The target is an AAA domain-containing protein from Pseudomonadota.

Target sequence: MAKVFAIANQKGGVGKTTTCINLAASLVATKRRVLLIDLDPQGNATMGSGVDKHGLENSVYDLLIGECDLAQAMHFSEHGGYQLLPANRDLTAAEVVLLEMQMKESRLRSALAPIRENYDYILIDCPPSLSMLTLNALVAADGVIIPCSASTTRWKV

Starting minibinder sequence: DAFEFEFKALKEYIKGPVDKKAFRKLLNKLKEKNPDLSEMVLLMVLLNLVVKAYEKFGGDMDKVFKDALKEIEEN

A model of the two together, with the target as the first chain:
Amino acid sequence: MAKVFAIANQKGGVGKTTTCINLAASLVATKRRVLLIDLDPQGNATMGSGVDKHGLENSVYDLLIGECDLAQAMHFSEHGGYQLLPANRDLTAAEVVLLEMQMKESRLRSALAPIRENYDYILIDCPPSLSMLTLNALVAADGVIIPCSASTTRWKV
Amino acid sequence: DAFEFEFKALKEYIKGPVDKKAFRKLLNKLKEKNPDLSEMVLLMVLLNLVVKAYEKFGGDMDKVFKDALKEIEEN
């Protein structure tokens, strides 16, 4: 069963996204199976993984709103060696669309449940603000990783 | 207000009464233990801890908040 972590950042998104990508790649280098989930509408983790956010037919947005299945949204990072659920600007609409849906807080957790056995780790790159996207990440996650050099805090669940 | 957003979200997720004062007390304890962390990050950690405790204890909110407090104190 995969360990699921939401990645939070003390300041700005750049350190968070870079840490997410580097952690995912480091875990793959130690022979772990990794899924990276980009939940930021800016799509920085998607682009940083080598996937063009502008060419996506399906993204994590479509998965969350029930418009595709996991296989349709799934991508692969060649450089990182991990699988990716990508993001683009469509996620900006998620706050409004999710508010009208059943189980709006747990849609990501539900979508991941069938595949948790397929991975050792699942990492979620959260948007920089509290939102329905952030709530979905925190409901799905077993814990929060805070990438900060001197002040890093790890939480067990 | 970030606290109010998170508390409202928690209330909607948890099917039952949620004590706002108890939730704020947990946030204050988490900040005390982690003075370098921003309120945004503290709220993310707090919500995750309470949700995970809720999955263990369900509607027994005294046990939920006690479990979240235990996790905060063990940090």

All structures and binding changes described here are computed predictions, not lab measurements.

Consider Ala9→Leu, which greatly raises the predicted affinity over the starting design. In the binder's first helix, Ala9 offers only a methyl group to the target's Leu135, while leucine reaches the target's Leu130 and Ser131. The larger side chain probably covers this greasy patch more fully. Elsewhere, binder Asp36 gains a salt bridge to target Arg154. This mutant becomes the running best.

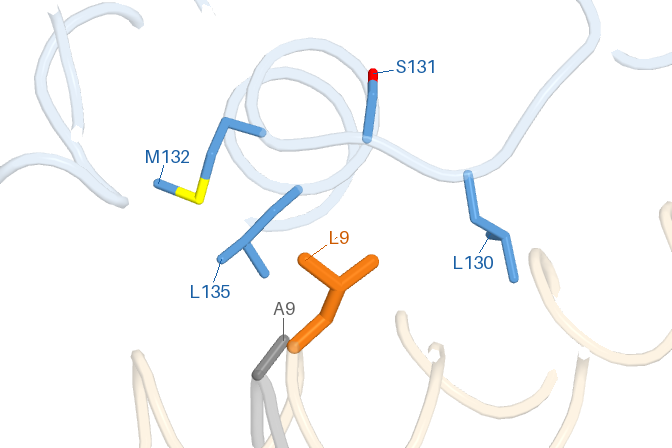
Ala9→Leu, with the old side chain in gray, the new one in orange, and target residues Leu130, Ser131, Met132 and Leu135 in blue. The close-ups each come from a single predicted structure, whose polar contacts are dashed; the discussion ignores those that don't recur across predictions.

Introducing Leu30→Phe + Lys52→Val sharply decreases the predicted affinity. Binder Leu30, in the second helix, has no consistent contact with the target, but Lys52, in the third, hydrogen bonds to the backbone of target Val139 and Ala141. Valine's side chain cannot make those bonds, so it is the natural suspect. Still, the mutant cannot be placed reliably on the target, and either mutation could contribute.

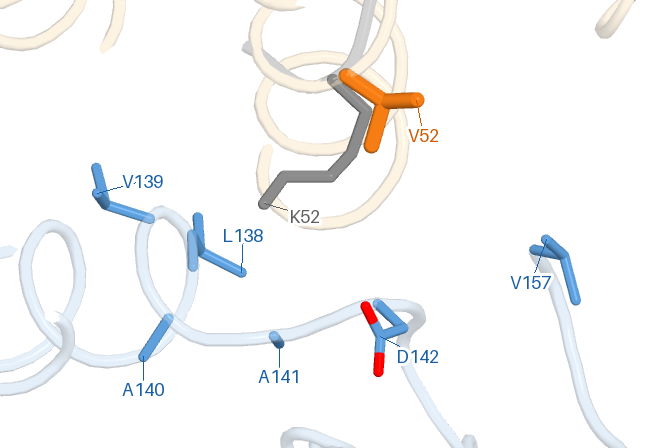
Lys52→Val beside the target's Val139, Ala140, Ala141 and Val157.

The Met44→Asp mutant is expected to be far less able to bind the target. From the binder's third helix, Met44 reaches in among target Ala8, Cys126, Thr134 and Leu138. Aspartate keeps only the contact with Leu138. It likely leaves this largely nonpolar pocket underfilled, while bringing in a charge that is costly to pull away from water.

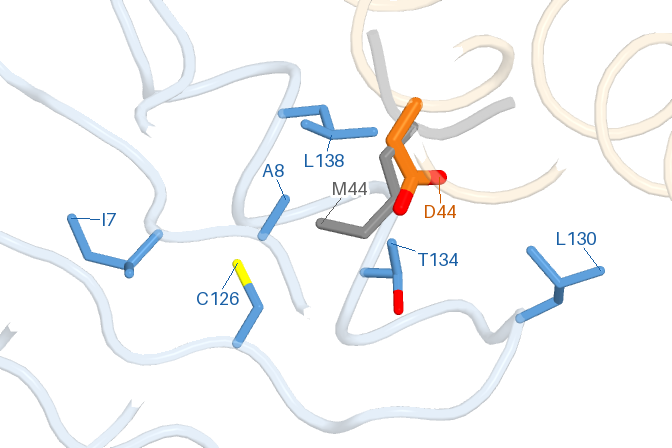
Met44→Asp among the target's Ala8, Cys126, Thr134 and Leu138.

Binding is next evaluated for Val45→Asn, which is predicted to hurt it badly. Val45, in the binder's third helix, rests against target Val144, a simple pairing of hydrophobic side chains. Asparagine's polar amide is probably a poor match for that surface, although the mutant yields no trustworthy bound structure in which to check.

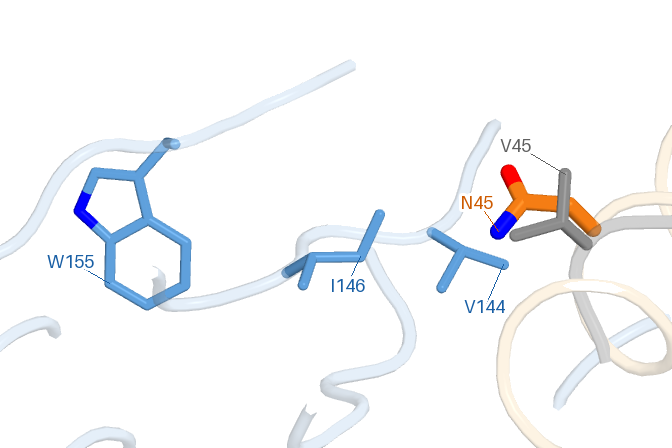
Val45→Asn with the target's Val144, Ile146 and Trp155.

Asn48→Thr is predicted to be highly detrimental to binding, relative to the running best. Asn48, one turn further along the binder helix, hydrogen bonds to the backbone of target Leu138 and Ala141 and lies against Gly143 and Val144. Threonine retains only the Val144 contact. Being polar is apparently not enough here, as its short side chain may lack the reach and geometry of the amide.

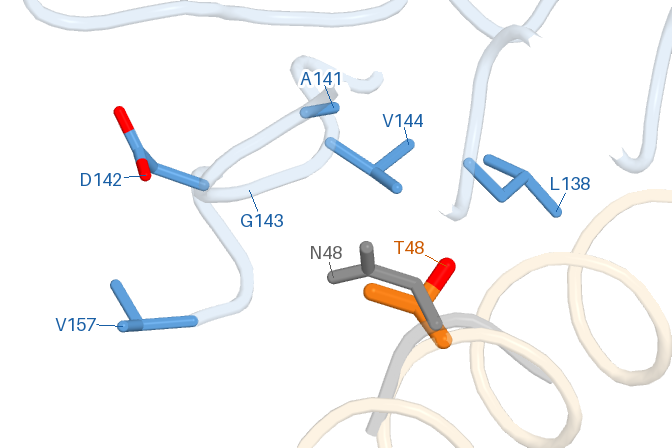
Asn48→Thr near the target's Leu138, Ala141, Gly143 and Val144.

What is modeled next is Lys52→Thr, and it appears to impair binding severely. Binder Lys52 sits near the target's Arg109, so the mutation removes a possible repulsion between positive charges. But it also removes the hydrogen bonds to the backbone of target Val139 and Ala141, and threonine finds no lasting contact of its own. Those bonds seem to be worth more than the repulsion costs.

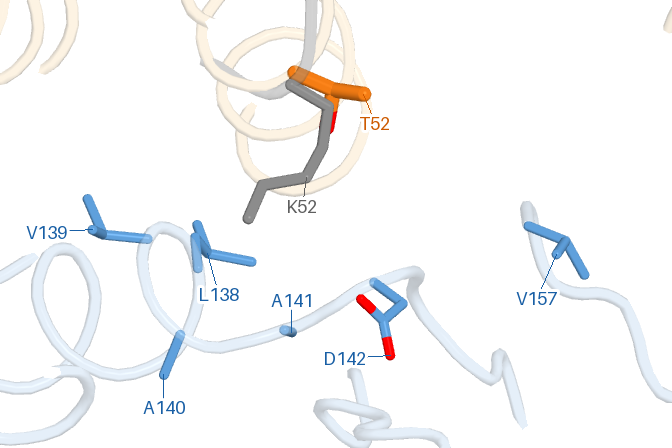
Lys52→Thr alongside the target stretch from Leu138 to Asp142.

With Met40→Ser, the computed affinity falls far below that of the running best. Met40, near the start of the binder's third helix, lies across Ser129 and Leu130 in a target loop. Serine makes no dependable contact with the target, presumably because it is too short to reach that loop.

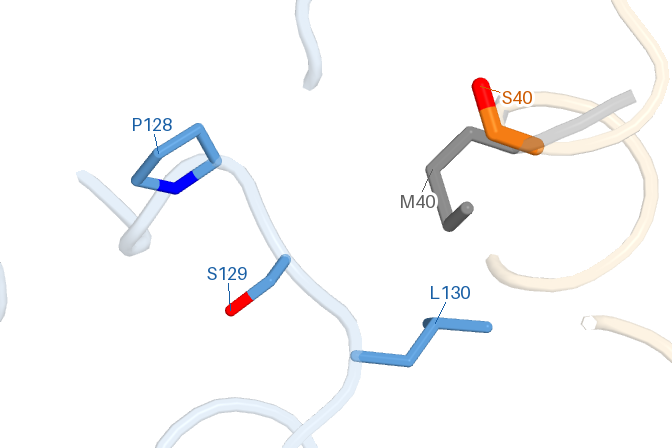
Met40→Ser next to the target's Pro128, Ser129 and Leu130.

Introducing Glu12→Trp + Lys52→Gly greatly decreases the predicted affinity. Glu12, in the binder's first helix, forms a salt bridge with target Lys104 that tryptophan cannot supply. Glycine has no side chain to replace binder Lys52's hydrogen bonds, and it also tends to loosen helices. No reliable complex emerges, so these are plausible costs whose shares cannot be separated.

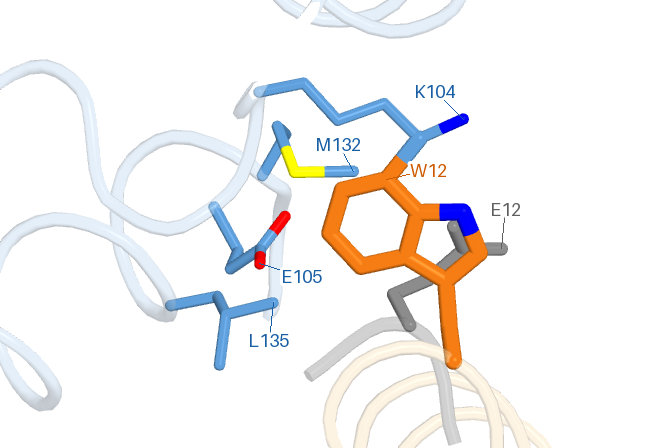
Glu12→Trp with the target's Lys104, Glu105, Met132 and Leu135.

The Asn48→Val mutation is predicted to leave the binder much less able to bind. Valine touches target Val144 and Val157, but asparagine's hydrogen bonds to the backbone of Leu138 and Ala141 are gone. Binder Val45 and Leu47 also lose their respective contacts with target Val144 and Leu135. Together with the threonine mutant, this suggests that the amide's hydrogen bonds are what position 48 needs.

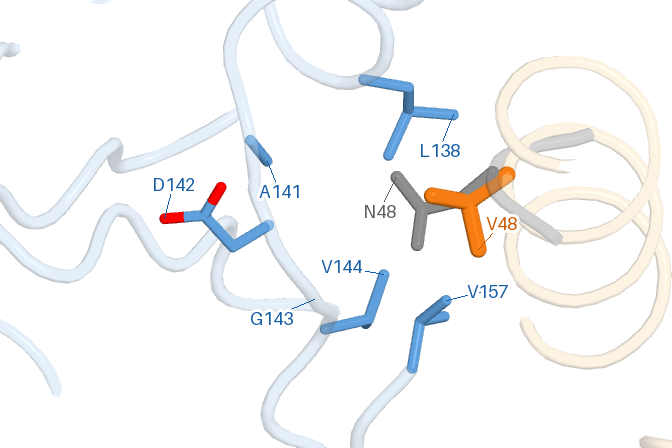
Asn48→Val among the target's Leu138, Ala141, Val144 and Val157.

Binding is then computed for Val51→Ile, which helps it. In the binder's third helix, Val51 touches target Val139. Isoleucine keeps that contact and extends to Leu138. One extra carbon on a similarly branched side chain probably gives a closer fit against this hydrophobic target helix, even though some contacts lapse elsewhere, including the salt bridge from binder Asp36 to target Arg154. Ile51 joins Leu9 in the running best.

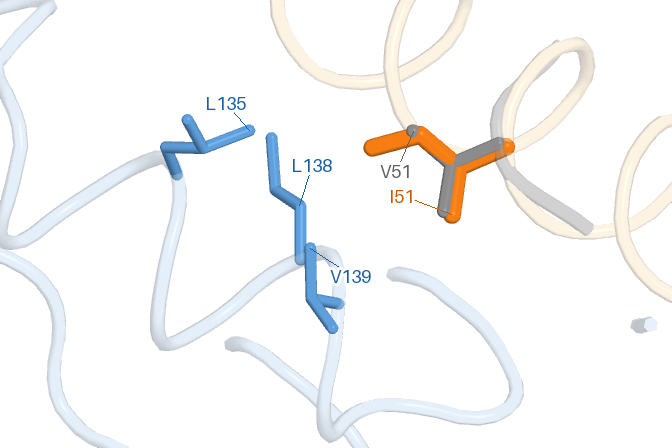
Val51→Ile beside the target's Leu135, Leu138 and Val139.

Met44→Phe + Leu47→Met is expected to be detrimental to binding. Phenylalanine keeps the target partners of binder Met44 and adds Ser129 and Leu130, while methionine at 47, in the same helix, touches target Leu138 just as leucine does. However, binder Leu43 loses target Leu130, and binder Asn48 shifts its packing from target Leu138 to Gly143. The rigid ring may crowd its neighbors, though neither mutation is tested alone.

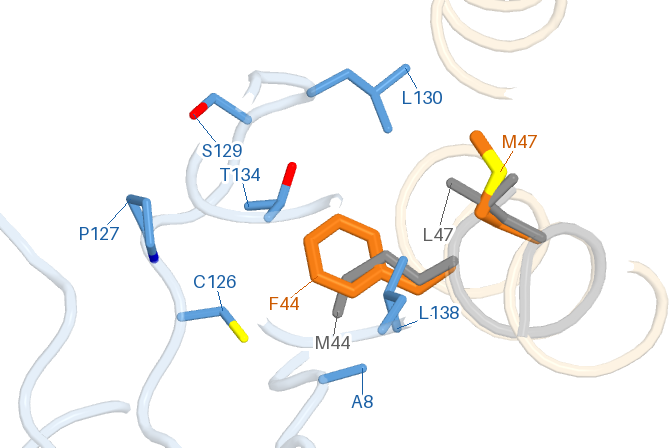
Met44→Phe + Leu47→Met with the target's Ala8, Cys126, Ser129, Leu130, Thr134 and Leu138.

When Leu43→Val is modeled, it appears to impair binding greatly. Both side chains touch target Leu130 from the binder's third helix, so the local contacts do not explain so large a drop. Valine is shorter and less comfortable in a helix, which might alter the fit more widely. Binder Glu12 and Asn48 do lose their packing against target Lys104 and Leu138, respectively.

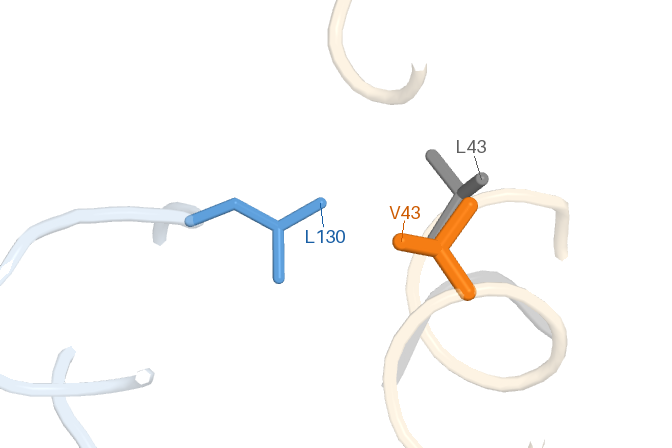
Leu43→Val next to the target's Leu130.

Consider Val41→Lys, which lowers the predicted affinity by a wide margin. Val41, in the binder's third helix, nestles among target Ala8, Gln10 and Ile146. Lysine trades Ala8 for Asn9, and the nearby binder residues Asp36 and Ser38 lose their backbone hydrogen bonds with target Gln10. A long, charged side chain probably fits this compact site poorly and disturbs the adjoining binder loop.

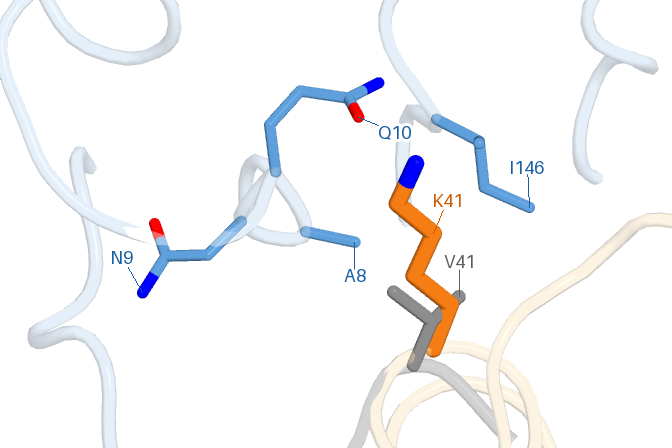
Val41→Lys among the target's Ala8, Asn9, Gln10 and Ile146.

Introducing Glu6→Lys decreases the computed affinity. Glu6, in the binder's first helix, only grazes target Leu130, whereas lysine forms a hydrogen bond to the backbone of target Pro128. Other contacts appear too, but binder Phe5 and Leu9 both lose touch with Leu130. The new interactions may not repay the loss of that hydrophobic cover.

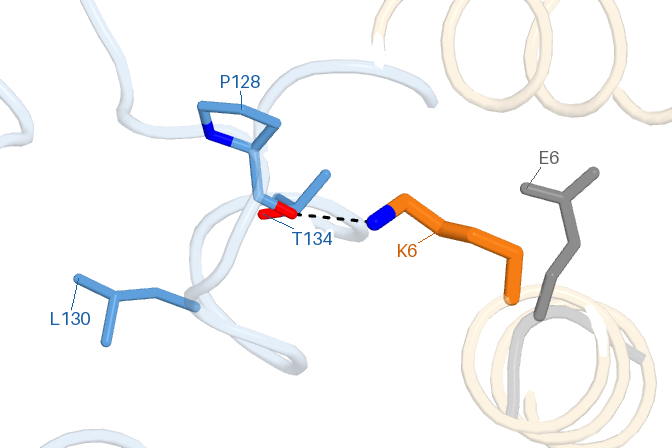
Glu6→Lys near the target's Pro128, Leu130 and Thr134.

The Phe5→Lys + Glu6→Gly mutant is predicted to be better able to bind the target. In the binder's first helix, Lys5 leans on target Leu130 as phenylalanine does, presumably using the hydrocarbon part of its side chain. Position 6 still only brushes that leucine. These nearly unchanged contacts do not explain the gain, and neither mutation can be credited alone. Both are carried into the running best.

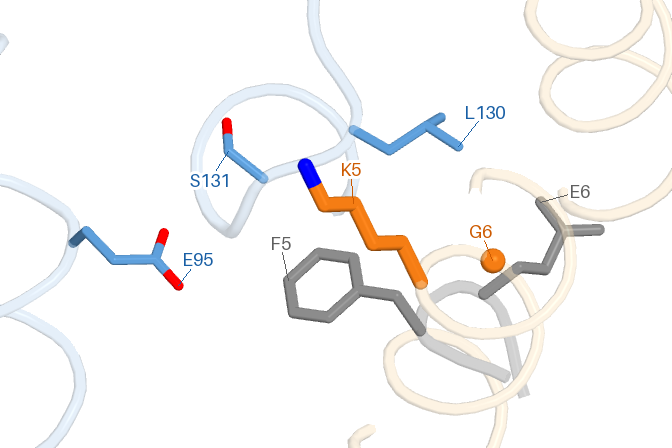
Phe5→Lys + Glu6→Gly with the target's Glu95, Leu130 and Ser131.

Binding is evaluated for Asp36→Tyr + Met40→Asn, which is predicted neither to help nor to hurt. In the binder loop, Asp36 now has only a marginal contact with target Gln10, while Tyr36 makes a backbone hydrogen bond to it. Binder Met40 lies against target Pro128, Ser129 and Leu130, but asparagine merely skims Pro128 and Leu130. A gain at one site may offset a loss at the other. The running best is unchanged.

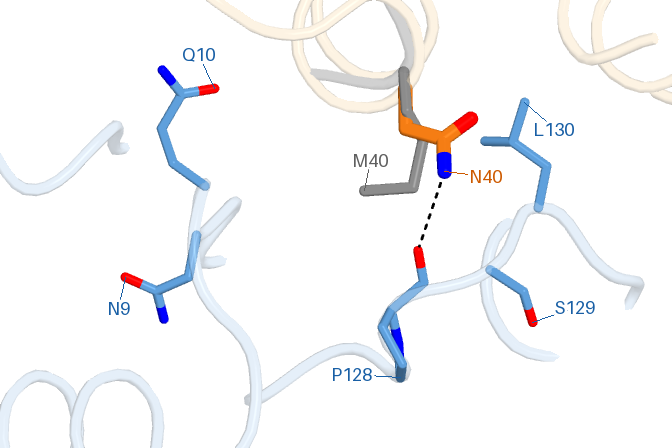
Met40→Asn beside the target's Gln10, Pro128, Ser129 and Leu130.

Ser38→Leu is expected to be strongly detrimental to binding. Ser38, in the loop leading into the binder's third helix, hydrogen bonds with target Gln10 through both backbone and side chain. Leucine has no hydroxyl and is much bulkier, so it may both break a bond and distort the loop. This remains a guess, because the mutant's position on the target is uncertain.

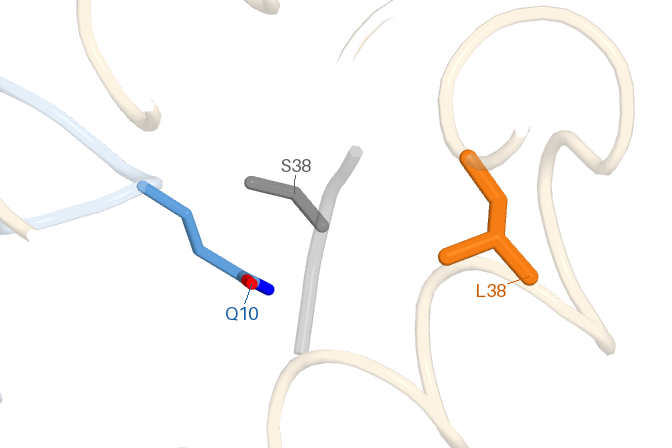
Ser38→Leu, laid onto the running best's pose, beside the target's Gln10.

What is modeled here is Met40→Lys + Glu71→Val, and it appears to leave binding about the same. Like methionine, lysine reaches target Pro128 and Leu130, and although it gives up Ser129, it hydrogen bonds to the Pro128 backbone. In the binder's fourth helix, Glu71 only grazes target Lys156, and valine makes similarly faint contact with Trp155 and Lys156. Lysine's long chain may stand in for methionine, but neither mutation is kept.

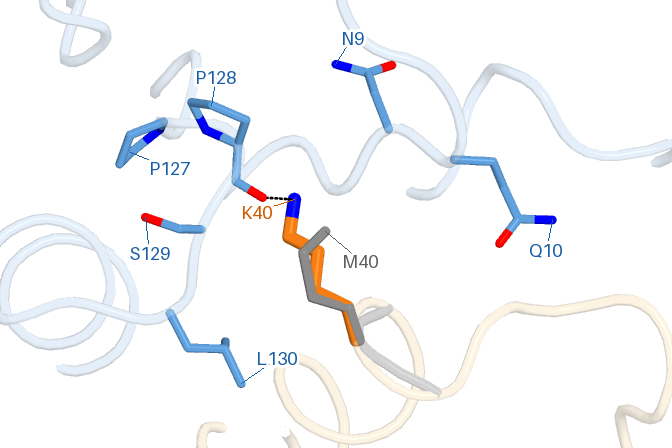
Met40→Lys with the target's Pro127, Pro128, Ser129 and Leu130.

The best design overall carries Phe5→Lys + Glu6→Gly + Ala9→Leu + Val51→Ile. It is predicted to bind far better than the starting design, and its interface is modeled with confidence.

Final sequence: DAFEKGFKLLKEYIKGPVDKKAFRKLLNKLKEKNPDLSEMVLLMVLLNLVIKAYEKFGGDMDKVFKDALKEIEEN

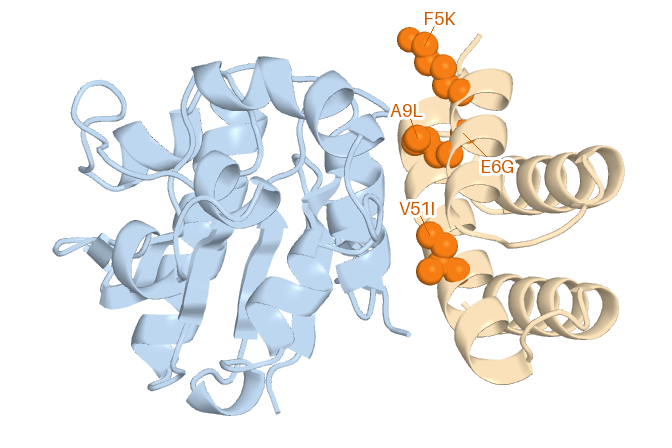
The whole final complex, with the target in pale blue, the binder in pale orange, and the side chains that differ from the start as orange spheres.

Against this target, the predictions favor a binder whose third helix presents hydrophobic side chains of well-matched size. That means a flexible methionine at 44 for the pocket around target Ala8, Cys126, Thr134 and Leu138, compact valines at 41 and 45, leucine at 43 for target Leu130, and isoleucine at 51 for target Val139. In the first helix, leucine is strongly preferred to alanine at 9, and Lys5 with Gly6 is favored as a pair. Position 40 seems to need some reach toward the target loop from Pro128 to Leu130: methionine serves, and lysine and asparagine are each tolerated alongside another mutation.

The predictions also favor specific polar anchors at both ends of the third helix. Binder Ser38 holds target Gln10, while binder Asn48 and Lys52 hydrogen bond to the target backbone from Leu138 to Ala141. The changes they disfavor are replacing these anchors with side chains that cannot make the same bonds, putting charged or polar groups at 41, 44 or 45, shrinking 40 to serine or 43 to valine, and adding contacts at the expense of existing packing around the target's Leu130.